# Side-chain choices in a minibinder for a Priestia diguanylate cyclase/phosphodiesterase

The target is a diguanylate cyclase/phosphodiesterase from Priestia, possibly a single domain of it.

Target sequence: MLSMKDGLTGLNNRRSLDKQLEIEWKYARKEKEPLSFLLFDIDYFKAYNDTYGHIQGDECLKEVANIAKSLVFDESAFVARYGGEEFGILLPRANQYEAIKMAEAIRQQVEQRAIIHQASDVFKCVTISVGIMTVVPSENIQLISIVHGADQALYEAKRTGRNRISVYSHHKEADSNV

Starting binder: SESPEALMKRIAERVVRAFKEAKTKEESSRLLDEGYMELERILRERGVPEAEIRKQVANAYLIIVKGLKEVQAAKRQ

The predicted pose of the binder on its target:
């Protein structure tokens, strides 16, 4: 029997998020409703562990997880640890505006917690970077594109300075960026 | 006149109070949207910089989410 929860944070794990995404994609496509996906990552987390050790790293992960849970109201939202320092939030029936509001609230609360991070390049406290993609699923859009779009947006947030959110629009991606 | 923070708090608290009386998901969703739109509209009309508007909307989100979770917890008792 496979676990559905992450043992450290108590969040859903990646496997359960991926299953839920498949369910919510089909439903959103049928109902022609928006679906938003947030992917966020702790900035300079490897350096954090190298500086403070894995016990402190685990406490940092739990703190970020708790902040994310506290700022998600909708019972249909699905909050997960997506990777080692990476978290995902699936938001059925949420438009881009709603996703941005949640992402910014989480980012601000993490920064305001002021968890000391001496090895963070610029910020000297723990911060996160967030990528968002919102779609109304259709036959012309593959499910994997919402994950890829959120990941590309997260990469852009990191590339442009970290401690920020970036939003990806599938219809606005310029070919010249490749 | 009212500071951006005071306006934000007043609107957020009004939304939370209205949610206590809401009877459907659709009514709740409308109340939320109307609150954020009103906050953004008023601040934008006053010439408040977009960065400050985003900050106030995020602060409103925090108040509203905490208030709504308290309402949901009370209803389960």
């Amino acid at each position: 029997m496979l676990s559905m929860k992450d043992g450290l944070t108590g969040l859903n794990n990646r496997r359960s998020l991926d299953k839920q995404l498949e369910i919510e994609w089909k439903y959103a496509r049928k109902e022609k409703e928006p679906l938003s996906f947030l992917l966020f990552d702790i900035d300079y987390f490897k350096a954090y562990n190298d500086t403070y050790g894995h016990i402190q790293g685990d406490e940092c992960l739990k703190e970020v997880a708790n902040i994310a849970k506290s700022l998600v109201f909708d019972e249909s939202a699905f909050v997960a640890r997506y990777g080692g320092e990476e978290f995902g939030i699936l938001l059925p029936r949420a438009n881009q505006y709603e996703a941005i509001k949640m992402a910014e609230a989480i980012r601000q609360q993490v920064e305001q917690r002021a968890i000391i991070h001496q090895a963070s390049d610029v910020f000297k406290c723990v911060t996160i970077s967030v990528g968002i993609m919102t779609v109304v699923p259709s036959e012309n859009i593959q499910l994997i594109s919402i994950v890829h779009g959120a990941d590309q947006a997260l990469y852009e947030a990191k590339r442009t300075g970290r401690n920020r959110i970036s939003v990806y629009s599938h219809h606005k991606e310029a070919d010249s960026n490749v | 006149s009212e500071s951006p923070e005071a306006l934000m708090k007043r609107i957020a608290e009004r939304v939370v109070r209205a949610f206590k009386e809401a009877k459907t998901k659709e009514e709740s969703s409308r109340l939320l949207d109307e609150g954020y739109m009103e906050l953004e509209r008023i601040l934008r009309e006053r010439g408040v910089p977009e960065a400050e508007i985003r900050k106030q909307v995020a602060n409103a989100y925090l108040i509203i989410v905490k208030g709504l979770k308290e309402v949901q917890a009370a209803k389960r008792q």

All structures and binding effects described here come from computation rather than measurement.

## 1. K55S+V65E

On binder helix 3, K55 grazes target Q108, while V65 rests against target L71 and F73. The pair of mutations is computed to be unfavorable, so the starting binder remains the working design. The mutant cannot be placed reliably on the target. A carboxylate beside nonpolar side chains is a likely cost, though its effect cannot be separated from that of K55S.

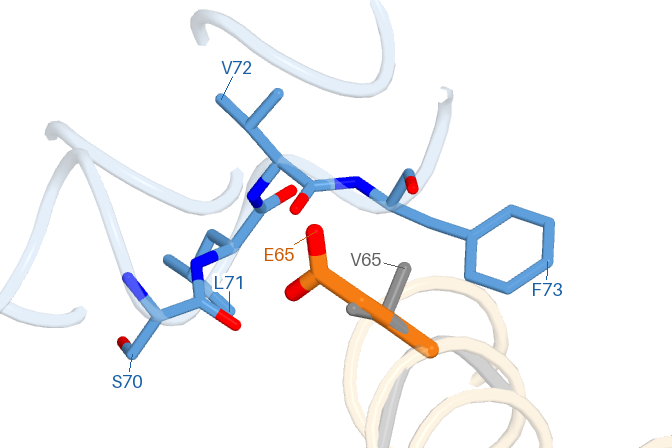
V65E overlaid on the earlier pose near target L71 and F73, with the old side chain gray, the new one orange and target residues blue. The close-ups each come from a single predicted structure, whose polar contacts are dashed; the text counts only contacts that most of the models share.

## 2. Y36E

Y36, on binder helix 2, lies against target Y97 and K101. Glutamate here is predicted to impair binding. No dependable model of the complex emerges, but the ring's broad surface probably offers more than a possible charge pair with K101.

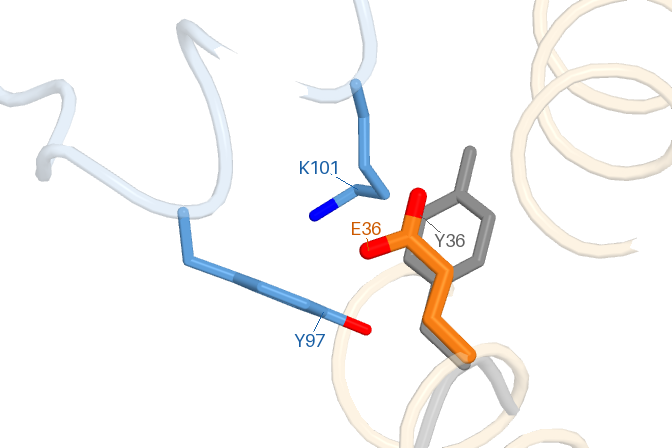
Y36E overlaid on the earlier pose, with target Y97 and K101.

## 3. K69R

Binder K69, on helix 3, touches target F73 and hydrogen-bonds to the backbone of the target's K69, S70 and V72. With arginine, computed binding goes down. Its contacts are uncertain; lysine's compact ammonium group may fit among the backbone carbonyls better than a wide, flat guanidinium.

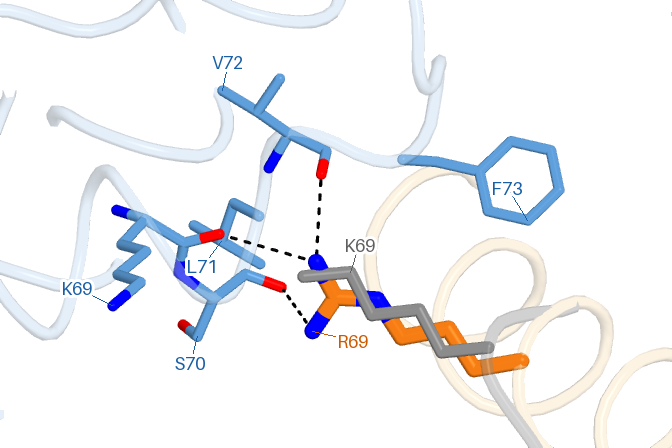
Binder K69R beside target residues K69 through F73.

## 4. Y61F

Y61, on binder helix 3, nestles among target L71, K101, M102 and A105 and hydrogen-bonds to the L71 backbone. Phenylalanine is expected to hurt. Although the mutant's placement is unresolved, only the hydroxyl is removed, which suggests that this hydrogen bond matters.

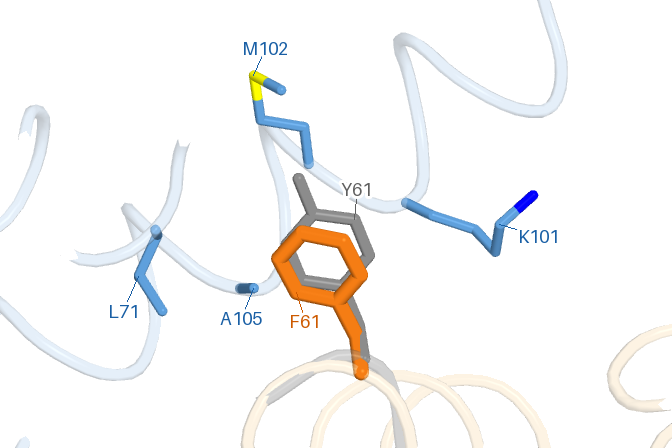
Y61F overlaid on the earlier pose, with target L71, K101, M102 and A105.

## 5. L68M+K69Q

Binder L68 and K69 both contact target F73 from helix 3, and the lysine also bonds to the nearby target backbone. This mutant is inferior by the score and yields no trustworthy complex. Shorter, neutral glutamine may serve the carbonyls poorly, but methionine could share the blame.

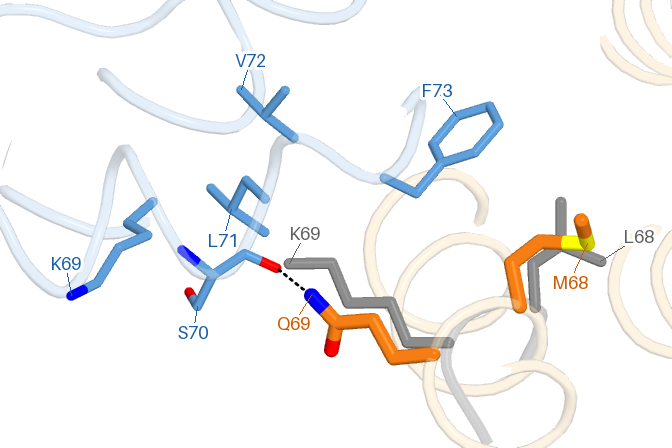
L68M+K69Q with target residues K69 through F73.

## 6. Y61H

Histidine replaces the binder tyrosine that reaches the target L71 backbone and lies against M102 and A105. The mutation is predicted to impair binding. The new geometry is uncertain, but a smaller, more polar ring would plausibly fill less of the site and fall short of the backbone.

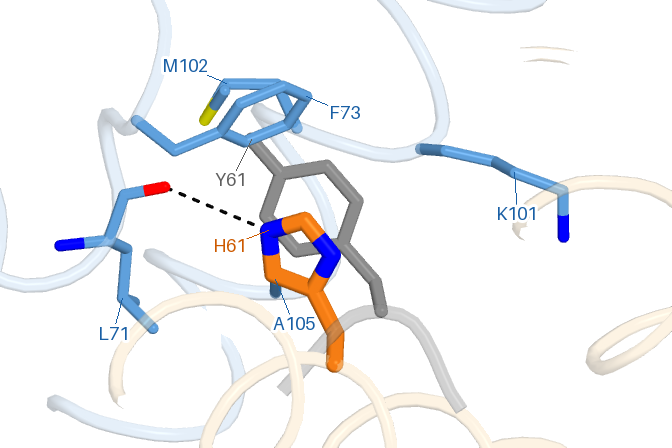
Y61H among target L71, F73, K101, M102 and A105.

## 7. D33R+K55I

D33, on binder helix 2, sits near the similarly charged target E98, and binder K55 brushes target Q108. Computed binding is essentially unchanged, and neither mutation is kept. R33 forms a salt bridge with E98, I55 stays marginal, and binder Y61 loses contact with target K101. Gains and losses may cancel, so a new salt bridge is no guarantee of progress.

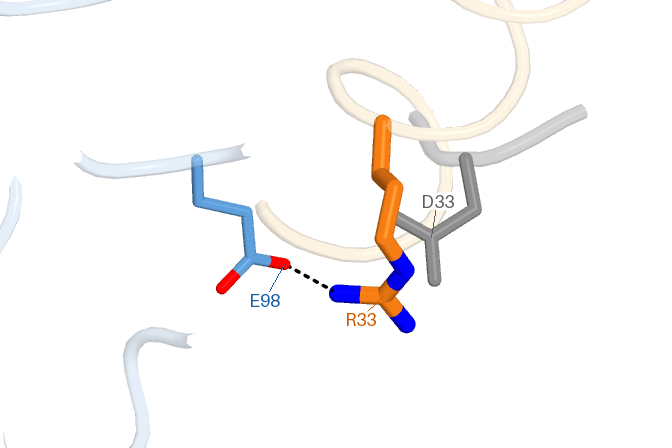
D33R opposite target E98.

## 8. L68Y

Binder L68 leans on F73, in a target loop. Tyrosine is computed to be favorable, and L68Y enters the working design. Y68 keeps that contact, while binder L32, Y61 and I64 now meet F73 as well. The larger ring seems to help enclose the target's phenylalanine.

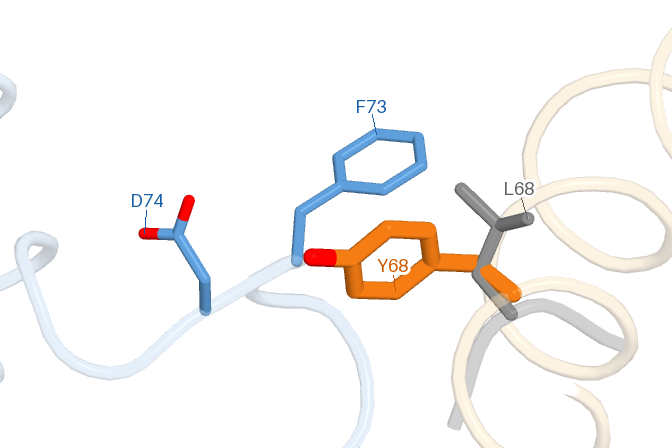
L68Y beside target F73 and D74.

## 9. N59S

N59, on binder helix 3, has only glancing contact with target Q108 and Q112. With serine, computed binding goes down sharply, and no reliable placement is found. Such light contacts do not explain so large a loss.

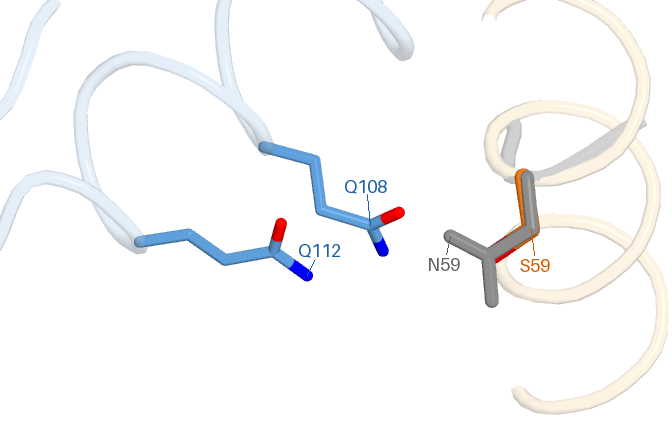
N59S near target Q108 and Q112.

## 10. Y61I

In the working design, binder Y61 touches target L71, F73, K101, M102 and A105 and retains its backbone hydrogen bond. Isoleucine is expected to hurt badly. The complex is unresolved, but losing both ring and hydroxyl probably sacrifices packing and hydrogen bonding together, in keeping with Y61F and Y61H.

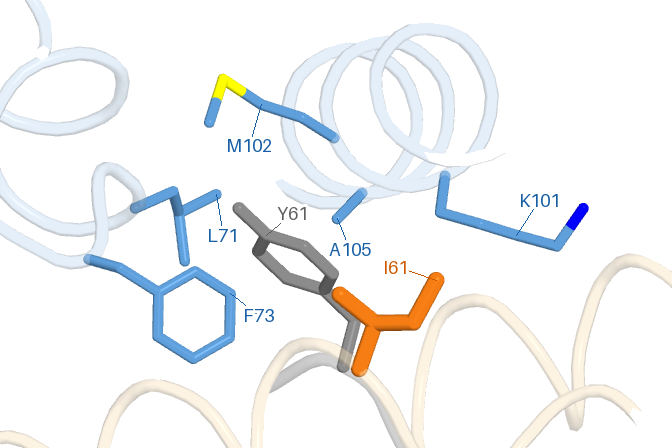
Y61I overlaid on the earlier pose, with target L71, F73, K101, M102 and A105.

## 11. E40Q

E40, on binder helix 2, touches and hydrogen-bonds to target Y97, and in the working design forms a salt bridge with target K101. Glutamine is computed to be strongly unfavorable, leaving the binding geometry in doubt. Since the two side chains are similar in size, the missing charge is the likely cause.

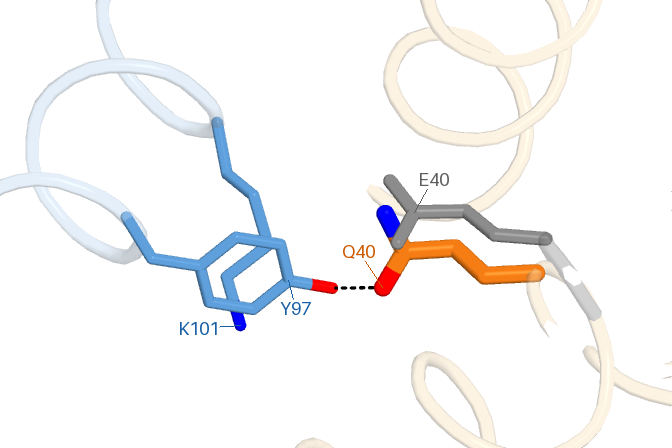
E40Q with target Y97 and K101.

## 12. A58D+Y68N

On binder helix 3, A58 fits against target E104 and Q108, and Y68 against target F73. The double mutant is far inferior by the score, with no credible bound arrangement. Aspartate may crowd and repel E104, and asparagine may uncover F73; either could account for the loss.

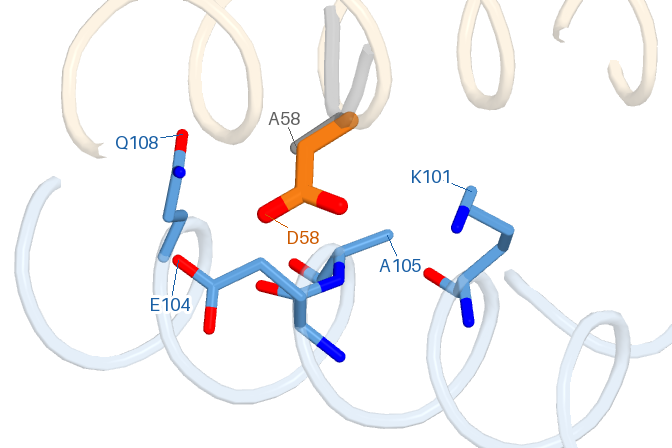
A58D overlaid on the earlier pose, with target K101, E104, A105 and Q108.

## 13. S29K+D33N

On binder helix 2, S29 hydrogen-bonds to target E98, while D33 holds a negative charge near that same glutamate. Together the mutations are predicted to improve binding greatly, and both join the working design.

K29 reaches target F73 and hydrogen-bonds to the target R93 backbone, while N33 hydrogen-bonds to E98. Binder K25 gains contact with target D74, although binder Y61 and I64 lose touch with F73. Trading repulsion for a hydrogen bond plausibly helps, as may lysine's reach, but neither mutation is tested alone.

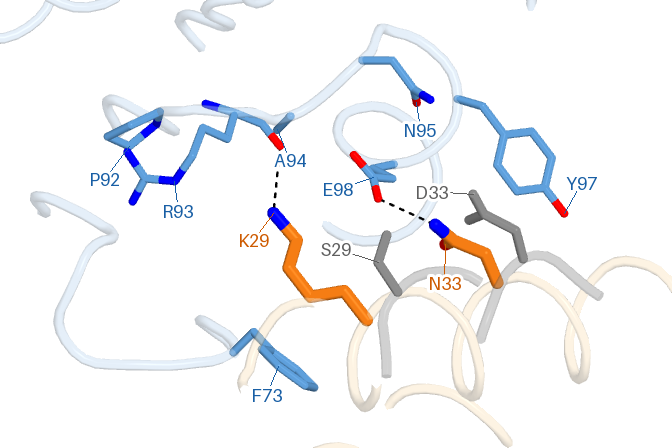
S29K+D33N with target F73, R93 and E98 and their neighbors.

## 14. L62V

By this stage L62, on binder helix 3, only skims target L71 and Q109. Computed binding goes up with valine, which is carried forward. V62 settles against both residues, suggesting that a shorter side chain suits this space better.

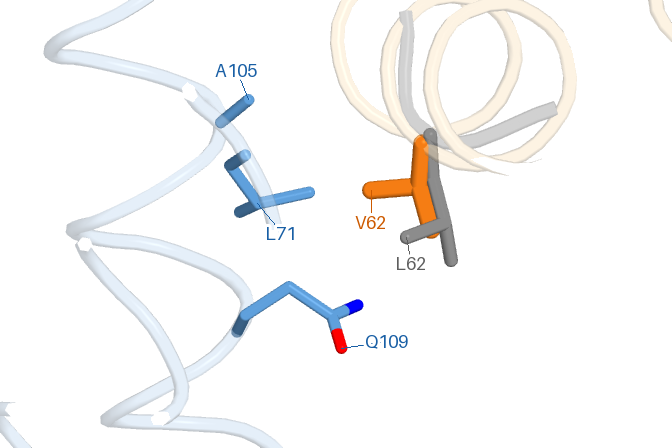
L62V beside target L71, A105 and Q109.

## 15. E26N

E26, on binder helix 2, makes no lasting contact with the target. The mutation is computed to be about neutral and is not kept. N26 likewise finds no steady partner, which may explain the indifference, and the contact between binder K25 and target D74 is lost at no evident cost.

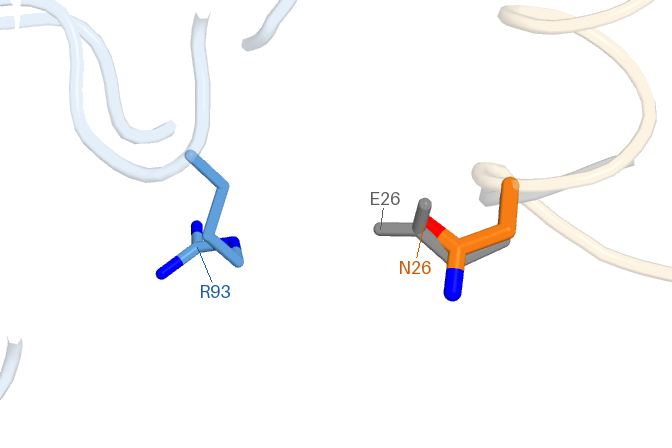
E26N shown with target R93.

## 16. L32R

L32, on binder helix 2, borders target F73. Arginine is expected to help and becomes part of the working design. R32 stays against F73, and binder Y61 and I64 regain contact with that ring. Binder K29 leaves F73 and exchanges a salt bridge with target E98 for simple packing, while binder V62 loses contact with target L71. The benefit may come from fuller enclosure of F73, perhaps with a cation–π contribution.

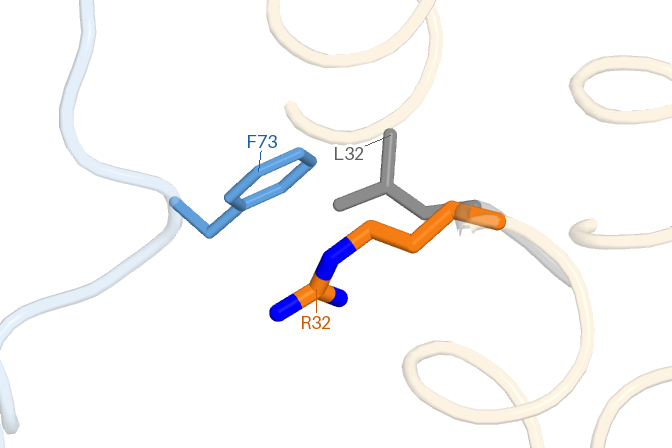
L32R beside target F73.

## What the target wants from a binder

The best design overall carries S29K+L32R+D33N+L62V+L68Y. It is predicted to bind far better than the start, with a confidently modelled interface.

Final binder: SESPEALMKRIAERVVRAFKEAKTKEESKRLRNEGYMELERILRERGVPEAEIRKQVANAYVIIVKGYKEVQAAKRQ

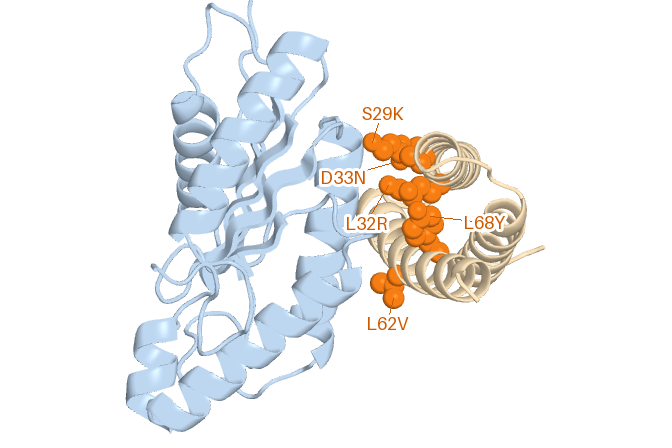
The final complex, with the target pale blue, the binder pale orange and side chains that differ from the start as orange spheres.

On binder helix 3, the predictions favor tyrosine at 61 and lysine at 69, both hydrogen-bonded to the target backbone. They also favor surrounding target F73, with tyrosine at 68 and arginine at 32 joining the nonpolar binder residues I64 and V65. Compact valine is preferred to leucine at 62.

On binder helix 2, they favor an aromatic ring at 36 and a negative charge at 40, facing target Y97 and K101. Near target R93 and E98, the preferred combination is lysine at 29 with a neutral hydrogen-bonding asparagine at 33.

The predictions argue against even the mild-looking Y61F, K69R, E40Q and N59S. Acidic residues at binder positions 58 and 65 also look worth avoiding, though that evidence comes only from double mutants.